Mutations in a minibinder designed against Cas2

The target is the CRISPR-associated endoribonuclease Cas2 from Anaerococcus tetradius.

Target sequence: MSYRFMRIIVFFDLPTTSAIDLKNYRNFRKFLIKEGFMMMQESVYTKITKNMAHSTAIAHQVKLNLPKKRTRSNVNSNRKTVF

Starting binder sequence: HVLVLIIIPPNGGALMILLDENGDVRAVSEDENEVAKYVTPRMRERFLRVVRKTIKEMKEEANQ

Backbone model:
């Protein structure tokens, strides 16, 4: 049996000082759970992946869904709330 | 505010991608000590512990 699986870990420290910060934090965690991440510990989420291509695709999705202080063309609320 | 994406293959290395608050790549490295310099000091020890533990686990599974 081959154990060629990989792990991807999201390690983050997002602000939690405002209501908007808390909403962004909650929505980011929700995104991670939807993508199949499991909480390893506080602000640390992990997922088993099949190969580097899969890991890279997931990393890209996480990058696109990172709460940002200012969104330009990518509307994170659109990703989180409706559609 | 820091986010690190850590990809750990079965051969016991790591590829780490540090993202800034705008989602832009700030650093990419295979050396957790180098990436830890960009992690907030209060979280650096926990970051290193998480990375090293997972590398060890993956390496043990791959070296069966």
């Amino acid at each position: 049996m081959s154990y060629r699986f990989m792990r991807i870990i999201v390690f983050f420290d997002l602000p939690t000082t405002s209501a908007i910060d808390l909403k962004n934090y909650r929505n980011f965690r929700k995104f991670l759970i939807k993508e199949g991440f499991m909480m390893m510990q506080e602000s640390v989420y992990t997922k088993i992946t099949k190969n580097m291509a899969h890991s890279t695709a997931i990393a890209h999705q996480v990058k696109l869904n990172l709460p940002k202080k200012r969104t330009r063309s990518n509307v994170n609320s659109n990703r989180k709330t409706v559609f | 505010h820091v986010l690190v994406l850590i990809i750990i293959p079965p051969n016991g290395g790591a590829l780490m991608i540090l993202l800034d608050e705008n989602g832009d790549v700030r650093a990419v490295s295979e050396d957790e000590n180098e990436v830890a310099k960009y992690v907030t000091p209060r979280m650096r020890e926990r970051f290193l512990r998480v990375v090293r533990k997972t590398i060890k686990e993956m390496k043990e599974e791959a070296n069966q």

Nothing here was measured: all structures and effects on binding are computed predictions.

The first variant makes G23F and E57A in the starting binder, our initial parent, and is predicted to be harmful. In a binder loop, F23 lies against target A59, V62, K63 and L66, where glycine offered almost nothing. However, A57 in the second helix gives up a salt bridge to target R7, and binder L3 and L19 lose some packing. Either mutation could be responsible, and neither is kept.

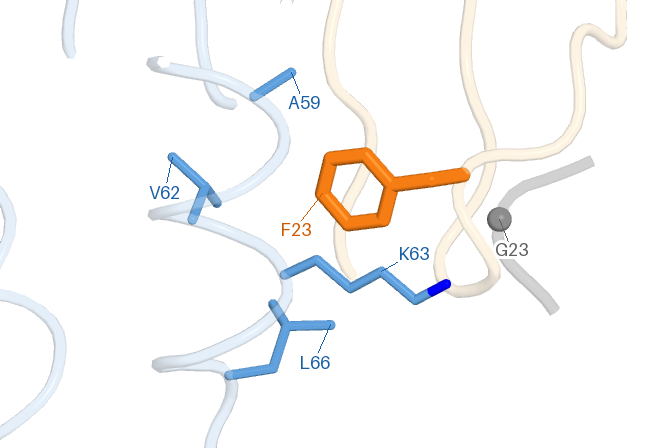
G23F near target A59, V62, K63 and L66, with the old binder overlaid on the new pose, the old residue gray, the new one orange and target residues blue. These views use one predicted model apiece and draw its polar contacts as dashes; the text counts only contacts that most of the models share.

V4I with R46E is predicted to be neutral. In the binder's first strand, I4 keeps its backbone hydrogen bond to target F11 and adds packing there, while E46 in the second helix hydrogen-bonds to target Q41. Binder L19 loses target L66, so gains and losses may cancel. The parent stays, as it does after any tie or loss.

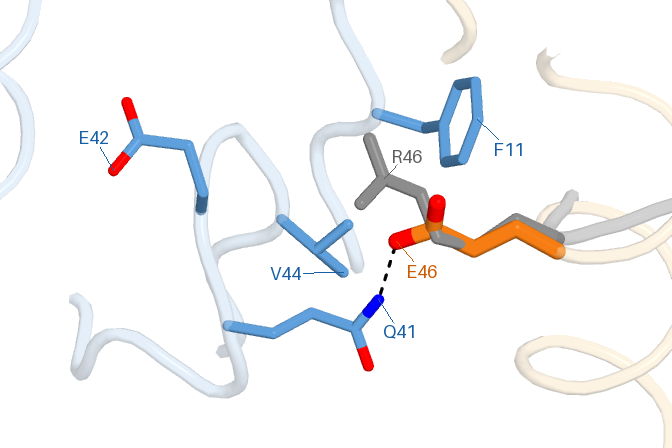
R46E beside target F11, Q41, E42 and V44.

V50I, in the second helix, is predicted to be harmless. Valine sits against target I9, M40 and V44; isoleucine keeps I9 and V44 and exchanges M40 for F11 and Q41. This largely hydrophobic patch seems to accept an extra carbon without rewarding it.

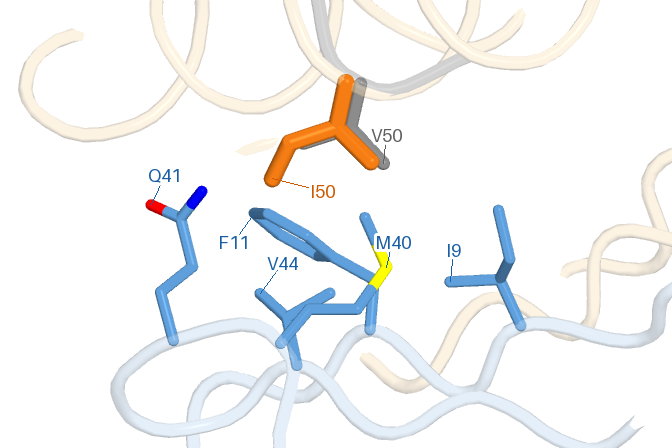
V50I among target I9, F11, M40, Q41 and V44.

The pair I6L and E57D is disfavored by the calculation. Binder L6 preserves both the strand hydrogen bond and the packing with target I9, whereas the shorter D57 loses the salt bridge to target R7. That loss is a plausible cause, though the altered branching at position 6 cannot be excluded.

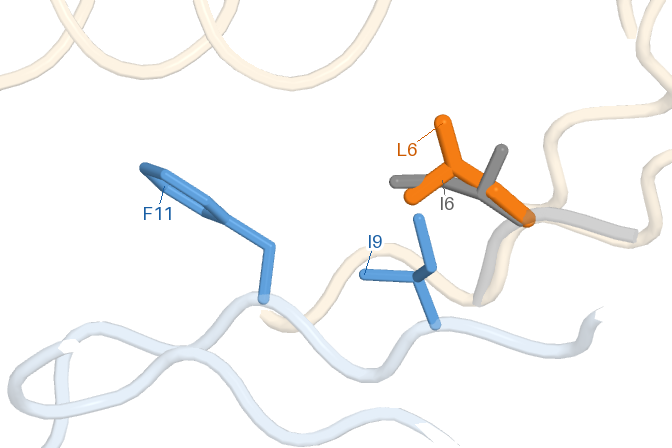
I6L next to target I9 and F11.

For V50D, the predicted effect is negative. Aspartate retains target M40 and hydrogen-bonds to Q41, but abandons I9 and V44. The polar bond probably cannot repay the lost packing and the cost of stripping water from a carboxylate.

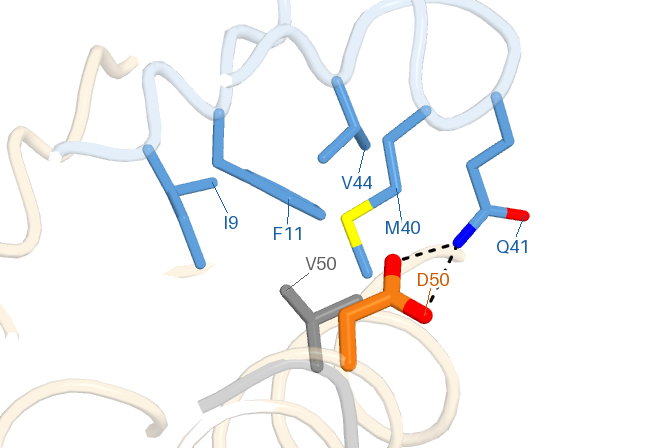
V50D among target I9, F11, M40, Q41 and V44.

V2T and L5N, both in the first strand, are together predicted to be deleterious. Position 2 loses its backbone bond to target D13, position 5 leaves A59 and V62 on the target helix, and the binder moves. Making this hydrophobic strand more polar appears to unseat it.

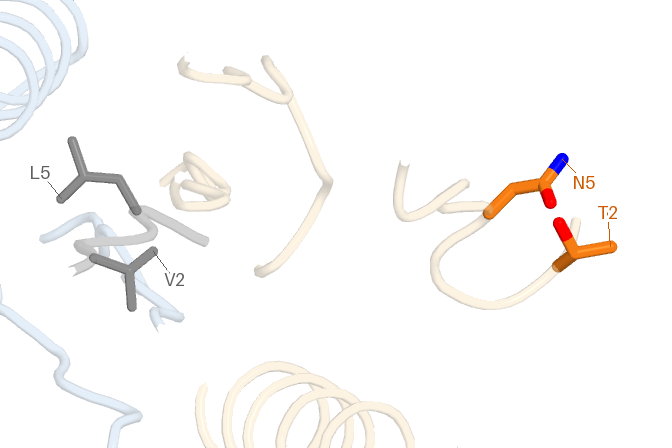
L5N and V2T, with the old binder overlaid on the new pose and no target residue near enough to draw.

F47M, in the second helix, has a neutral predicted effect. Methionine rests against target F11 as phenylalanine did, although binder I6 loses its packing with target I9. An aromatic ring seems dispensable here.

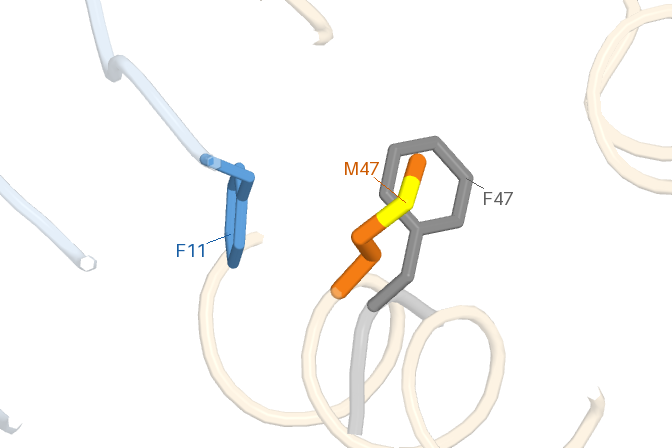
F47M beside target F11.

Reversing a charge near the binder's C terminus with E61R is predicted to be harmless. Glutamate only grazes target Y3 and arginine finds no lasting partner, so little seems at stake in this pose.

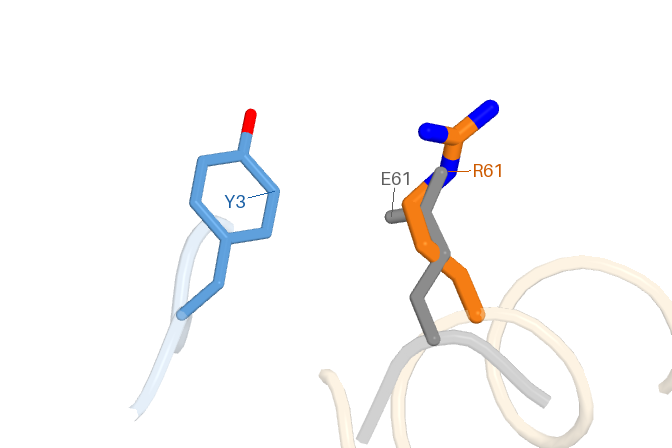
E61R near target Y3.

M43D, in the second helix, is predicted to be beneficial and becomes part of the parent. Its own contacts do not explain why: methionine lay against target F11 and D13, whereas aspartate puts a negative charge near D13. The benefit may be indirect, since binder H1 gains a hydrogen bond to the D13 backbone and binder R46 settles against F11, although contacts with target L66 and K69 disappear.

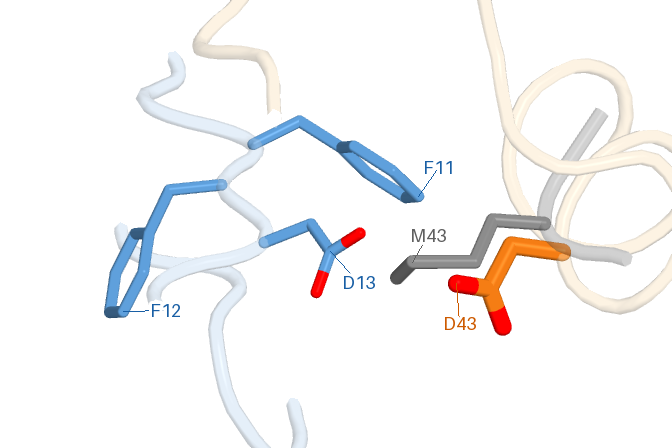
M43D beside target F11, F12 and D13.

Combining V2A with L19E is predicted to be very harmful. A2 keeps the backbone bond to target D13, but E19, in the second strand, loses leucine's contact with target K63 and forms no salt bridge in its place. Binder L3 also comes away from target V10 and F12, and binder H1 loses its new hydrogen bond. Weakened hydrophobic packing is a likely cause, though the blame cannot be divided.

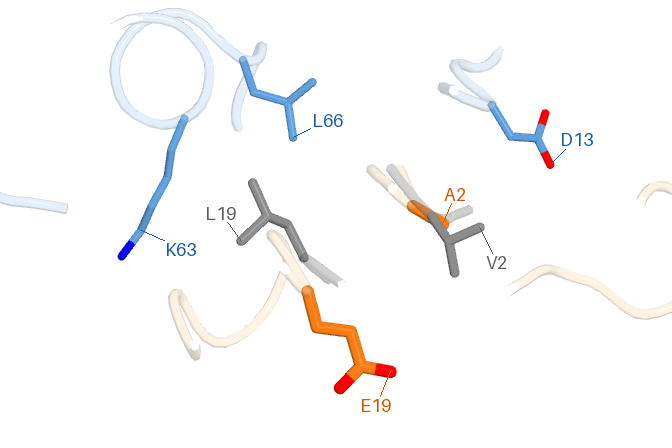
V2A and L19E with target D13, K63 and L66.

The variant carrying E21S and F47I is predicted to be neutral. Loop residue S21 meets target K69, which glutamate only skims in this parent, and I47 maintains contact with target F11. The salt bridge from binder E57 to target R7 vanishes without a net penalty, so it is evidently not essential in every setting.

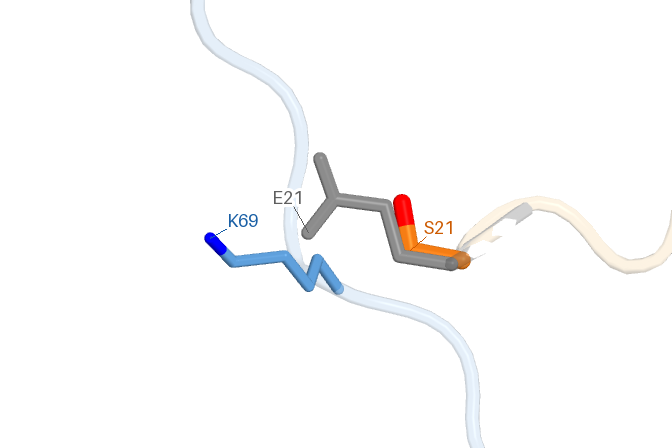
E21S next to target K69.

P10E with R46K is favored by the calculation, and both are carried forward. Locally, contacts are lost: E10, in the loop after the first strand, lets go of target R4, and K46 gives up arginine's packing on target F11 and hydrogen bonds to Q41 and the E42 backbone. But the first strand slips by one residue. Target D13, F11, I9 and R7, originally paired with the backbones of binder V2, V4, I6 and I8, now pair with H1, L3, L5 and I7. Because side chains alternate faces along a strand, their partners change too, and binder V2 now meets target F12 and L66. This new register plausibly underlies the gain.

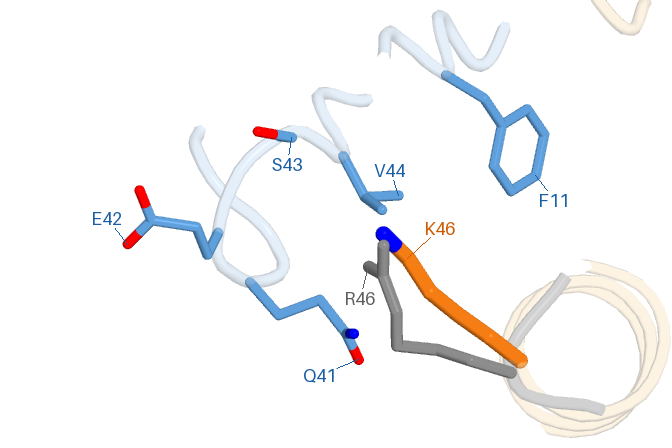
R46K near target F11, Q41, E42, S43 and V44.

T40P plus K46T is predicted to be harmless and leaves the parent unchanged. Binder loop position 40 has no persistent target partner with either residue, and T46, like lysine, only brushes target Q41 and V44.

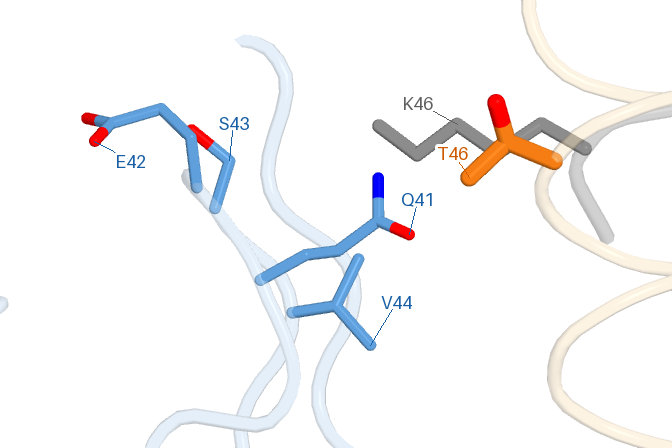
K46T near target Q41, E42, S43 and V44.

The predicted effect of T54D, in the second helix, is negative. Threonine lies against target R7 and I9. Aspartate keeps I9, reaches M40, forms a salt bridge with R7 and hydrogen-bonds to the target's T46. These added contacts do not account for the result; the cost of partly burying a charge may outweigh them.

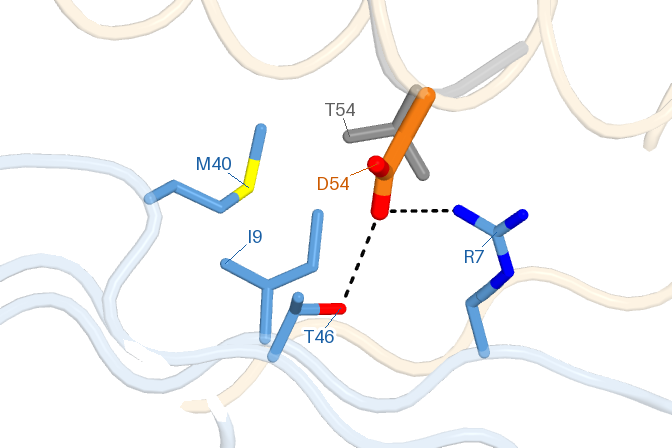
T54D among target R7, I9, M40 and T46.

The reversion E10P is predicted to be deleterious. Proline regains target R4, and the strand slides back, with binder V2 again bonded to target D13 and away from F12 and L66. Since binder K46 remains, this ties the register change to position 10. Glutamate has no stable partner there, so what matters may be removing proline's backbone constraint.

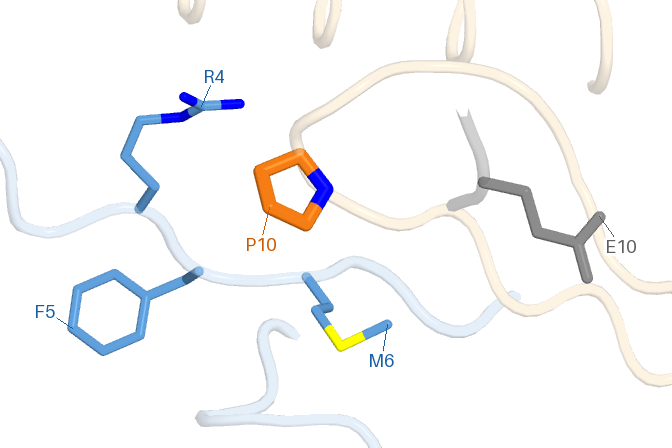
E10P beside target R4, F5 and M6, with the old binder overlaid on the new pose.

I8V and P9K, at the end of the first strand, are jointly disfavored by the calculation. Position 8 trades packing against target M6 for a backbone bond to R7, while position 9 leaves target R4 and F5, keeps M6 and reaches M52. The pairing returns to the original register, which may explain the loss.

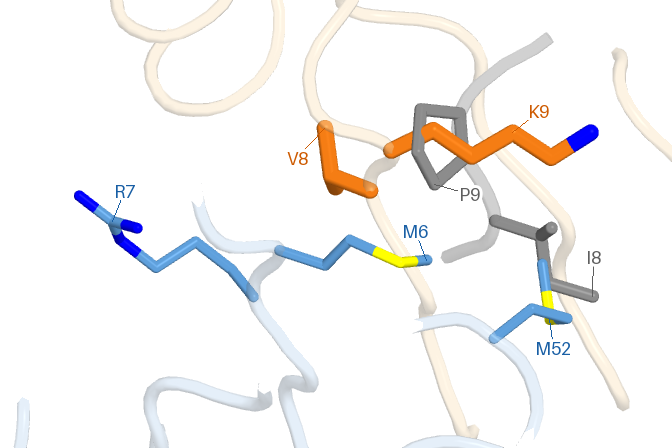
P9K and I8V with target M6, R7 and M52, the old binder overlaid on the new pose.

K46N is predicted to be neutral. Asparagine hydrogen-bonds to target Q41, which lysine hardly reached, but a polar contact here again seems to add little.

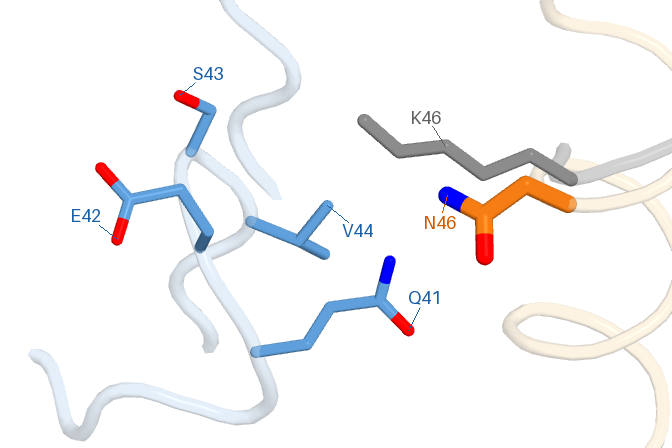
K46N near target Q41, E42, S43 and V44.

For D43R with K46T, the predicted effect is strongly negative. R43 removes the like-charge pairing with target D13, lies against F11 and bonds to the backbones of F12 and E42, while binder T46 stays peripheral. Yet the binder moves, and H1 and L3 lose their backbone bonds to target D13 and F11. As K46T was tolerated alongside T40P, suspicion falls on the bulky arginine, though it is never tested alone.

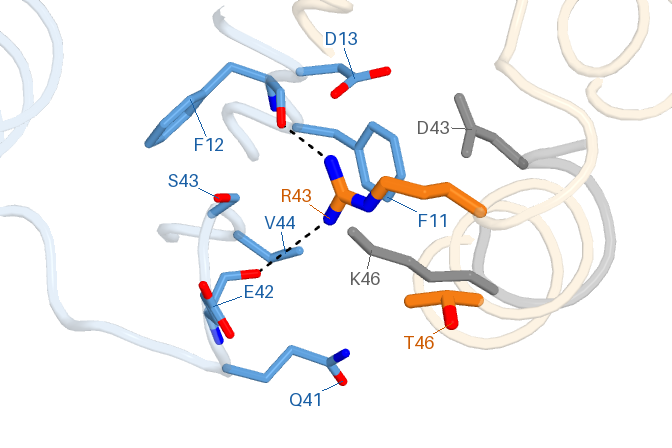
D43R and K46T near target F11, F12, D13, Q41 and E42, with the old binder overlaid on the new pose.

The best design overall carries P10E, M43D and R46K. It is favored over the starting binder, and its interface is predicted with confidence.

Final binder sequence: HVLVLIIIPENGGALMILLDENGDVRAVSEDENEVAKYVTPRDREKFLRVVRKTIKEMKEEANQ

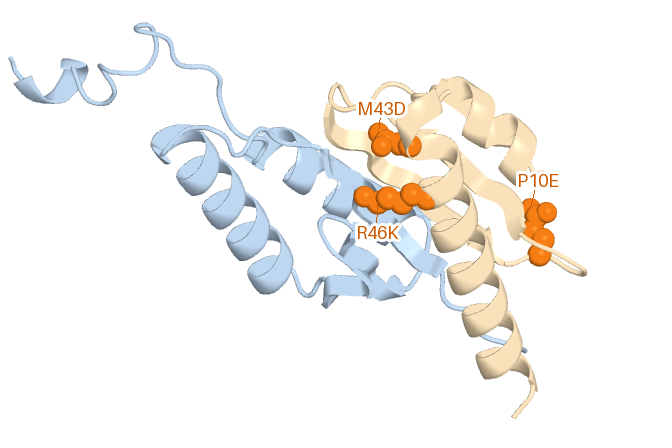
The final complex, with the target pale blue, the binder pale orange and the side chains that differ from the start as orange spheres.

Against this target, the predictions favor a binder strand paired along target R7 to D13 through binder positions 1, 3, 5 and 7. Hydrophobic side chains flank that pairing: binder V2 against target F12 and L66, V4 against target I8, L5 against target I9 and F11, and I6 against target I8, M52 and S55. The favored register goes with keeping binder I8 and P9, and with glutamate rather than proline at position 10.

On the second helix, the predictions favor a nonpolar residue at 47 over target F11, valine or isoleucine at 50 over target I9 and V44, and threonine rather than aspartate at 54. Aspartate is preferred at 43 despite the nearby target D13, while 46 tolerates several polar residues. They argue against carboxylates at 50 and 54 and, on evidence from paired mutations only, against polar replacements for binder L5 or L19 and arginine at 43. Added side-chain contacts appear to be a poor trade when they bury a charge or undo the favored strand register.